# Shaping a minibinder for phosphoserine phosphatase

How can a small protein cover nonpolar side chains when charges and exposed backbone lie right beside them? This site on phosphoserine phosphatase from Burkholderiales mixes all of these across its helices and loops. A binder gains by shielding hydrocarbon from water, but pays for any polar group it buries without a partner. Every structure and outcome described here comes from computational prediction, with nothing measured.

Target sequence: MTRLVLQAPDLDSERVAPILALARPQREEGVTETVLRLHGVADDEATRIAVRDTAFEMGIDAAFIPDEFLLSSWKALVMDMDSTMINIECIDEIAGMINRKAEVSEITESAMRGEIDFKESLRRRVALLEGTPVDALSRVYAERLQLNPGAERLIATVHAAGLKTLLVSGGFTFFTDRVRNRLQLTAAYSNTLAEADGHLTGKLVGDILDAEAKATHLRAFVAKYDAQPSQAIALGDGANDLKMMAAAGMGVAYHAKPVVRHTASQALNVSGLDGMLAWFDDVSA

Starting binder, 94 residues: GLEELMKKVDELNEDYEKVKDGGKEEKEKLKKKVRKVQDMALKILKENSLTIDEKTFEFLTDLYLAGYDAVNAKNDRQLEFHMEAMKRSLKKYR

This is the structural model for those sequences.
């Protein structure tokens, strides 16, 4: 059996009513003022699409969850960093410290127009950082970087349930190392900015961490802990997260690009990161 | 599959050139064709993400996103920008 979990900071009956008409639940359960569970819902593909589209337009997160859904049965949470666990894209904020945000944006637009691919876009954007003092990274971390809402509660809760936690990021080791330490994550992998004489060189060390690499890290991580990819939750916002989500047992889109939210198993579009905890029977509201 | 999708993108680009200076009704019909291209790309992504190579993966995701923005374009300039992005995504892929 499938249940539908609705949540929003301002959940109200007028905005919920169109969703009820589509889902046709047998029973409603008000879990909190911000979380509603709908039991015995219609869950065919057409209904799922219509409910998700309507909920999106209403500013409500909607998740179709199997009955008896336990956090304790999962083994790993695998997460993107930039725009997922943290509020920023680190490369943009570094560029901002040297007044080169506009130039970075031009390269991003070129990639969006299809003129250059992902790796070339990243190399060109990193090249613009040449000469940046390394202490600018510390300033970005201290002054600009914040964990997204619910990050700390999410991590504390999954750790208490026994899950291992992996951060895989197209961002940079300076930030992933610090976020890993702050949240006591099990492991972290990302790109390394090359440094010389206290300044960024405009180059990356080693291979670029792409979508395939994220999926590969997920597989290696779960295998290290005697688990299967089907026992991992993968969390992200960008197209480069889609392969790791497909490899995982459940992909979760967080305030994500349309292709990601339409492909992932579930999406959080209005809630914080800890909104996924409402999906599990063994987690207290 | 993929070859059929690429053919549909070629047809879509030709159709756009015929209607880009036209009226609202013609552009709404074009957007319906864009949605069909999006649906095709999404299906391939959902069914094959783990087995398709990185170049194909990037093409499908870029195509989907450009199509999404084209469908939601609020004026002719936005529509042109995103239709050109769809065209360039295919050209880059080939």
């Amino acid at each position: 059996m499938t249940r539908l979990v609705l949540q929003a900071p301002d959940l109200d009956s007028e905005r919920v009513a169109p969703i009820l008409a589509l889902a046709r639940p047998q029973r409603e359960e008000g879990v909190t003022e911000t979380v509603l569970r709908l039991h015995g819902v219609a869950d065919d593909e057409a209904t799922r699409i219509a409910v998700r589209d309507t909920a999106f337009e209403m500013g409500i997160d909607a998740a179709f969850i199997p009955d008896e859904f336990l956090l304790s049965s999962w083994k790993a949470l695998v997460m993107d960093m930039d725009s997922t666990m943290i509020n920023i894209e680190c490369i943009d904020e570094i560029a901002g410290m040297i007044n080169r945000k506009a130039e970075v944006s031009e390269i991003t637009e070129s990639a969006m127009r299809g003129e250059i691919d992902f790796k070339e876009s990243l190399r060109r954007r990193v090249a613009l950082l040449e000469g940046t003092p390394v202490d600018a990274l510390s300033r970005v971390y201290a002054e600009r970087l914040q964990l997204n809402p619910g990050a700390e509660r999410l991590i504390a809760t999954v750790h208490a349930a026994g899950l291992k936690t992996l951060l895989v990021s197209g961002g940079f080791t300076f930030f992933t190392d610090r976020v890993r330490n702050r949240l006591q994550l099990t492991a972290a992998y990302s790109n390394t900015l090359a440094e010389a004489d206290g300044h960024l060189t405009g180059k990356l060390v080693g291979d670029i961490l792409d979508a395939e690499a994220k999926a590969t890290h997920l597989r290696a991580f779960v295998a290290k802990y005697d688990a299967q990819p089907s026992q991992a939750i993968a969390l992200g916002d960008g197209a480069n997260d889609l392969k790791m989500m497909a490899a995982a047992g459940m992909g979760v889109a967080y305030h994500a690009k349309p292709v990601v939210r339409h492909t992932a198993s579930q999406a959080l579009n209005v809630s914080g990161l800890d909104g996924m905890l409402a999906w599990f029977d063994d987690v207290s509201a | 599959g993929l070859e059929e999708l690429m053919k549909k993108v070629d047809e879509l680009n030709e159709d756009y050139e015929k209607v880009k200076d036209g009226g609202k009704e013609e552009k709404e019909k074009l957007k319906k064709k864009v949605r069909k291209v999006q649906d095709m790309a999404l299906k391939i992504l959902k069914e094959n993400s783990l087995t398709i190579d990185e170049k194909t993966f990037e093409f499908l995701t870029d195509l989907y996103l450009a199509g999404y923005d084209a469908v939601n374009a609020k004026n002719d300039r936005q529509l042109e920008f995103h239709m050109e992005a769809m065209k360039r995504s295919l050209k880059k892929y080939r």

Each mutant is made from the running best, initially the starting binder, and compared with it. All changes are in the binder.

## 1. S49V

Problem: What happens when a loop serine becomes valine?

Solution: S49V ranks far higher and becomes the running best. Serine only grazes target K243 and A246, whereas valine rests against both and against L242. Its branched hydrocarbon probably suits this patch, which includes the nonpolar stem of the lysine. The gain comes even though binder L42 and K46 lose interactions with target H262, and binder E54 loses its salt bridge to target K243.

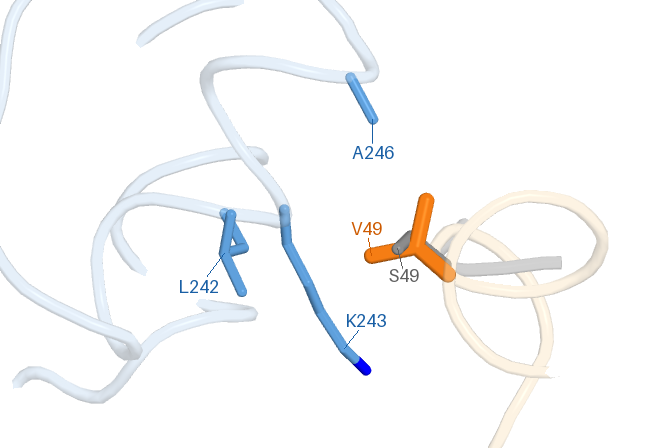
S49V beside target L242, K243 and A246, with the old side chain gray, the new one orange and target residues blue. Throughout, dashed lines are the polar contacts of just the one model drawn; the text goes by what most predictions agree on, which may be fewer bonds.

## 2. L45Y

Problem: How does tyrosine compare with leucine at this position in helix 2?

Solution: L45Y ranks far lower and is dropped. Leucine sits at the fringe of target L242, V259 and T263. With tyrosine, the binder cannot be placed reliably on the target. The larger, polar-tipped ring may not fit, but there are no trustworthy contacts to confirm this.

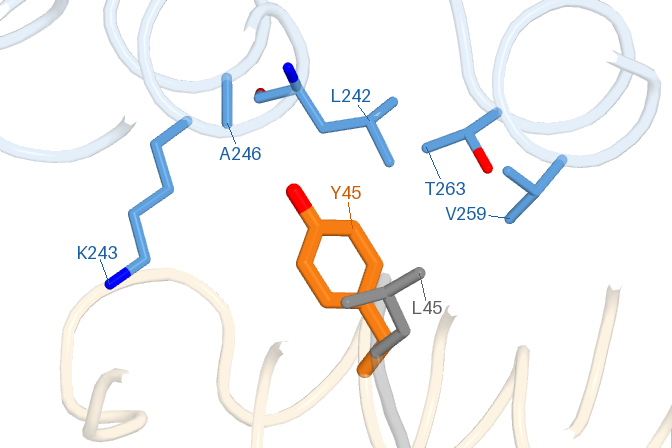
L45Y with target L242, K243, A246, V259 and T263.

## 3. Y64F + K92R

Problem: What follows from removing a hydroxyl in helix 3 and exchanging lysine for arginine in helix 4?

Solution: Y64F + K92R ranks higher, and both changes join the running best. The ring at 64 stays against target P258 and V259, and now leans on H262 instead of hydrogen bonding to it. Binder K92 touched target G114 and bonded to the I116 backbone; arginine lies along E115, I116 and D117, an acidic stretch that may suit its broadly spread charge. Binder L42 also regains target H262. Neither change can be credited alone.

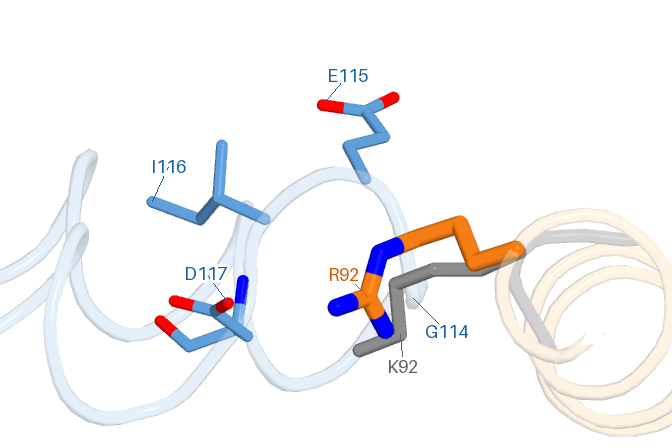
K92R with target G114, E115, I116 and D117.

## 4. L50Y + I52L

Problem: How does the binder's loop respond to an aromatic ring and a shifted methyl branch?

Solution: With L50Y + I52L the design ranks far lower, so neither is kept. Binder L50 covers target A246 and A247, while tyrosine retains only A247. Position 52 keeps its backbone hydrogen bond to target K243. A poorer fit over the alanines is plausible, though the change at 52 could also matter.

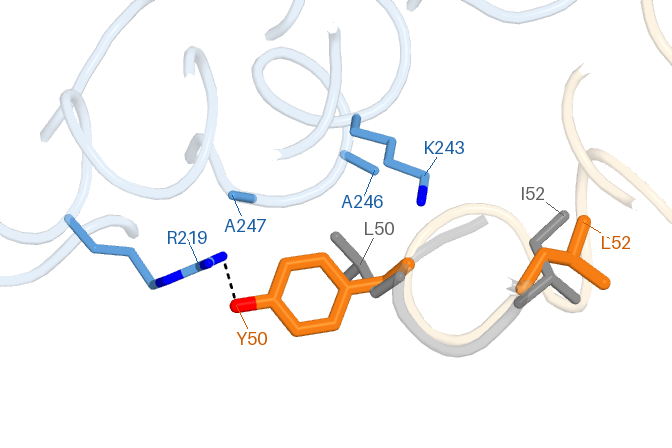
L50Y + I52L with target R219, K243, A246 and A247.

## 5. E54T + R88A

Problem: What is the effect of removing charges that sit near like charges on the target?

Solution: E54T + R88A ranks about the same, and the running best stands. Binder E54 lies near target D210, and threonine makes no lasting contact. Binder R88 lies near target R113 and against G114, both of which alanine scarcely reaches. Binder V49 gains a backbone hydrogen bond to target K243. Any relief from repulsion may be small or offset by lost contact.

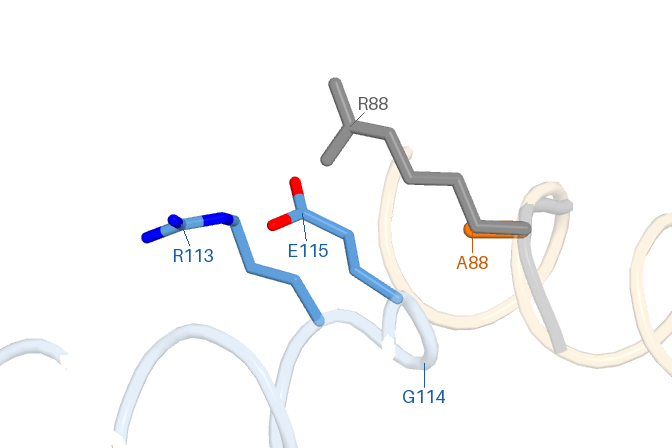
R88A with target R113, G114 and E115.

## 6. L50W + R92I

Problem: What do tryptophan in the loop and isoleucine in helix 4 do together?

Solution: L50W + R92I ranks far lower and is set aside. Binder L50 had covered target A246 and A247, and binder R92 had followed target E115 through D117. The mutant gives no dependable arrangement of the complex. Added bulk at 50 or lost charge at 92 might be responsible, but contacts cannot decide.

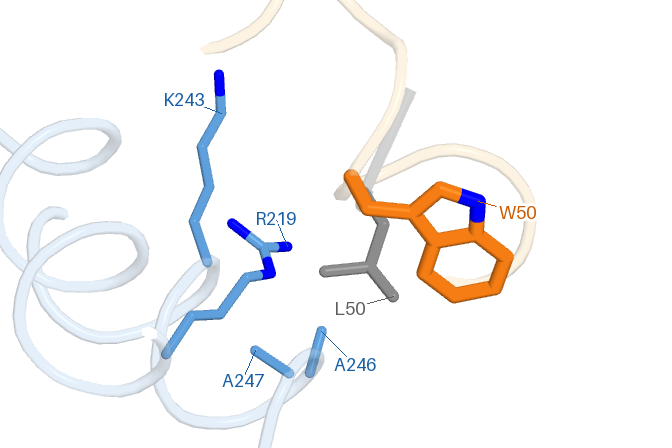
L50W with target R219, K243, A246 and A247.

## 7. E84D

Problem: Does shortening an acid in helix 4 matter?

Solution: E84D leaves the ranking essentially unchanged and is not adopted. Either acid only brushes target R113, which suggests a peripheral position.

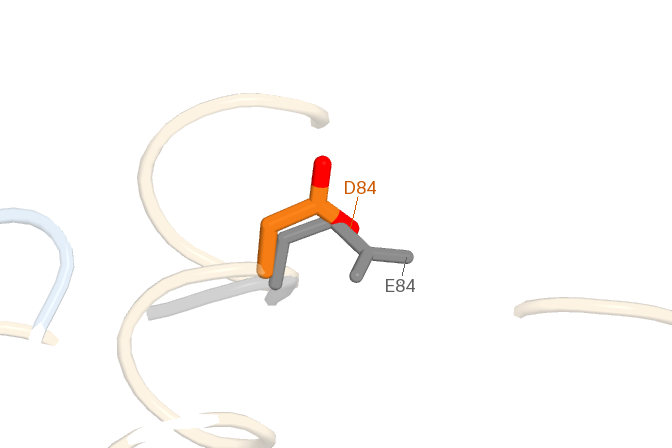
E84D, with no target residue near enough to draw.

## 8. L65D

Problem: What happens when an interface leucine in helix 3 becomes aspartate?

Solution: L65D ranks higher and is carried forward. Aspartate preserves leucine's contact with target P258 and V259 and adds a hydrogen bond to the V259 backbone. Backbone NH groups near the start of a helix often lack partners, so a carboxylate plausibly suits this spot. Binder K46 also recovers its bond to the target H262 backbone, while binder T61 and Y68 gain contact with target V259 and H262, respectively.

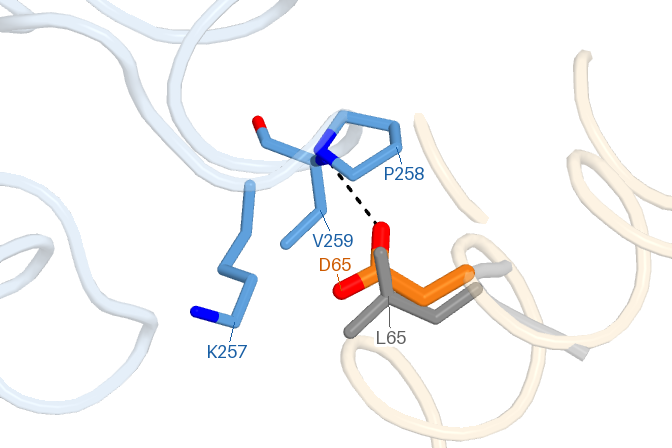
L65D with target K257, P258 and V259.

## 9. L42I

Problem: Does the branching of this helix 2 side chain make a difference?

Solution: L42I ranks about level with the running best, which keeps leucine. Leucine rests on target H262, whereas isoleucine just skims V259, H262 and T263. The closer contact appears to contribute little.

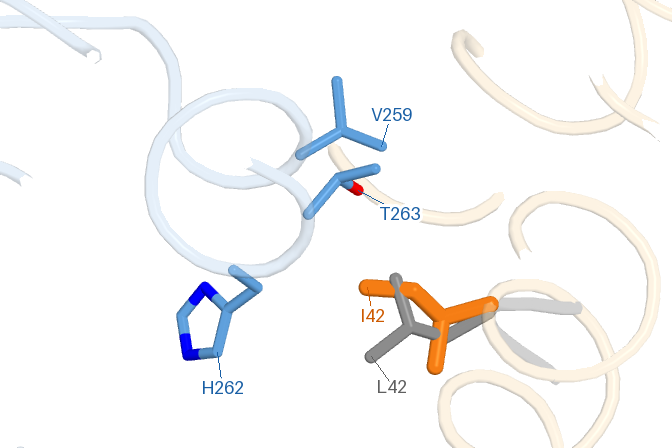
L42I with target V259, H262 and T263.

## 10. L50W + F57Y

Problem: How does tryptophan at 50 fare alongside an added hydroxyl in helix 3?

Solution: L50W + F57Y ranks lower and is discarded. Tryptophan keeps leucine's target partners, A246 and A247, and also reaches A215, R219 and K243. Tyrosine keeps phenylalanine's seat on target A211, A239, L242 and K243, adding a hydrogen bond to the A239 backbone. However, binder I52 loses its backbone bond to target K243. A displaced loop or the cost of burying a hydroxyl may outweigh the added contacts.

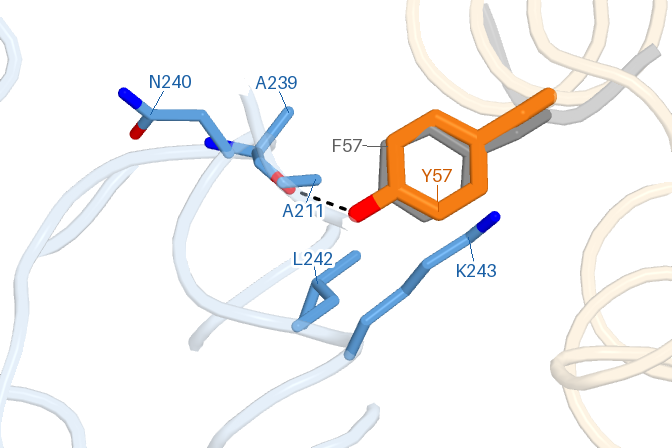
F57Y with target A211, A239, N240, L242 and K243.

## 11. L50E + R88N

Problem: What comes of an acid in the loop and a neutral amide in helix 4?

Solution: The ranking holds roughly steady with L50E + R88N, and neither is retained. Glutamate keeps target A246 but gives up A247. Asparagine stays against target G114 and replaces a like-charge encounter with R113 by a hydrogen bond to its backbone. Binder F81 gains target E109. These effects may cancel, or each may be minor.

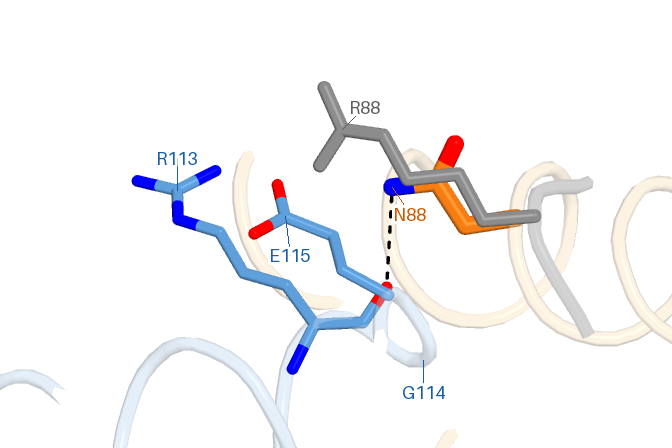
R88N with target R113, G114 and E115.

## 12. K46I

Problem: What if a lysine in helix 2 turns nonpolar?

Solution: K46I ranks much the same, so lysine stays. It bonds to the target H262 backbone and lies against T263, while isoleucine hardly meets either. An exposed hydrogen bond competes with water, which may explain why this one seems dispensable.

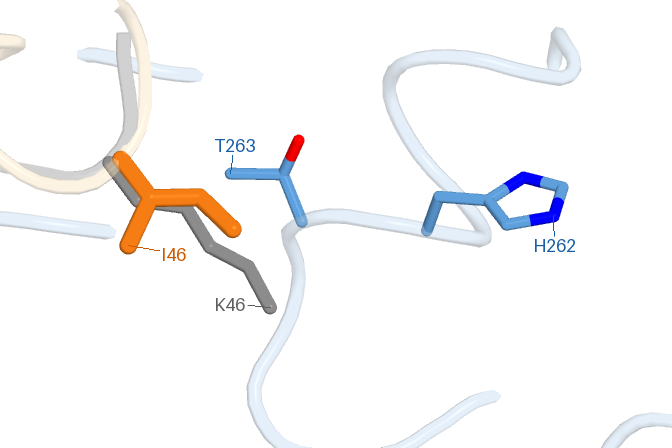
K46I with target H262 and T263.

## 13. E54D

Problem: How does a shorter acid behave at position 54?

Solution: E54D makes no clear difference to the ranking and is not kept. In the running best, glutamate now forms a salt bridge with target K119; aspartate pairs with target K243 instead. Both remain near target D210, so the electrostatic trade is probably even.

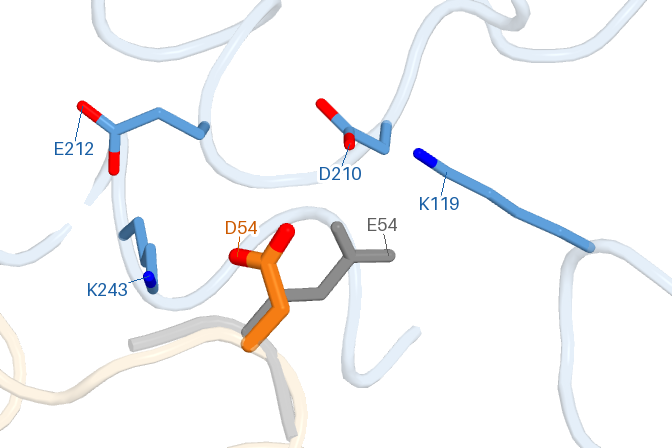
E54D with target K119, D210, E212 and K243.

## 14. Y68G

Problem: What happens when glycine replaces a tyrosine in helix 3?

Solution: Y68G ranks far lower, and tyrosine remains. It lies against target P258 and H262 and hydrogen bonds to R261, none of which glycine sustains. Binder K46 loses its bond to target H262, and binder D65 loses target P258. Binder E54 gains contact with target D210 and a salt bridge to K243, without making up the difference. The missing side chain is the likely cause, perhaps compounded by glycine loosening the helix.

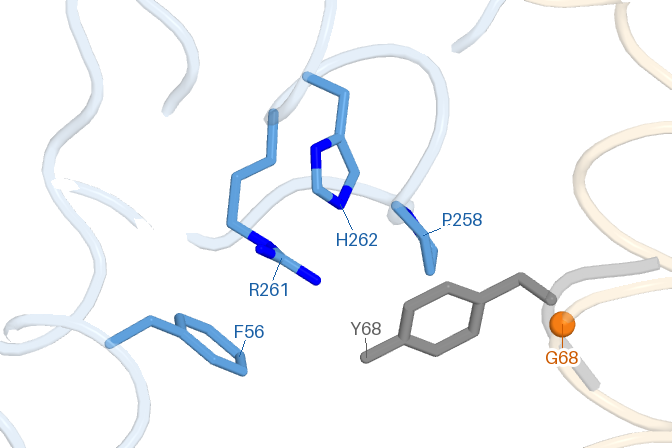
Y68G with target F56, P258, R261 and H262.

## 15. D65N + R92E

Problem: What results from neutralizing position 65 and reversing the charge at 92?

Solution: D65N + R92E ranks far lower and is rejected. Asparagine keeps its contact and backbone hydrogen bond with target V259 but loses P258. Binder R92 bonded to the target G114 backbone and lay along I116 and D117; glutamate touches G114 and E115. Binder K46 loses its bond to target H262, and binder R88 loses target G114. Repulsion from the acidic loop is a reasonable explanation, although the two changes cannot be separated.

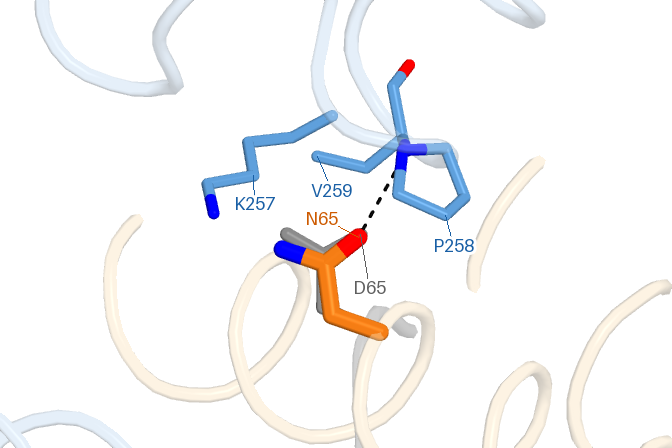
D65N with target K257, P258 and V259.

## The overall best

The best design carries S49V + Y64F + L65D + K92R. It ranks far higher than the start, and its interface is predicted with confidence.

Final sequence: GLEELMKKVDELNEDYEKVKDGGKEEKEKLKKKVRKVQDMALKILKENVLTIDEKTFEFLTDLFDAGYDAVNAKNDRQLEFHMEAMKRSLKRYR

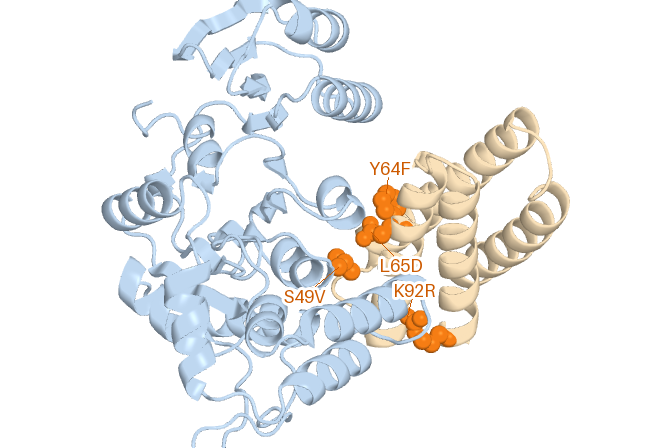
The final complex, with the target pale blue, the binder pale orange and side chains that differ from the start as orange spheres.

## What this target wants

The predictions favor moderately sized nonpolar side chains against the target surface from A239 to A247: valine at binder position 49, supported by L50, F57 and the backbone hydrogen bond of I52. Against target P258 through H262, they favor tyrosine at binder position 68 and aspartate at 65, where it can reach the target backbone. Phenylalanine at 64 and arginine at 92 are favored as a pair, with the arginine facing the target's acidic loop.

Binder positions 42, 46, 54, 84 and 88 tolerate the changes tried. The predictions disfavor tyrosine at 45 and glycine at 68. Large aromatics at 50 and loss of the positive charge at 92 also look unfavorable, though both were tested only alongside other changes. Extra contacts alone do not ensure a higher rank, and the predictions favor side chains whose size and polarity match the patch they face.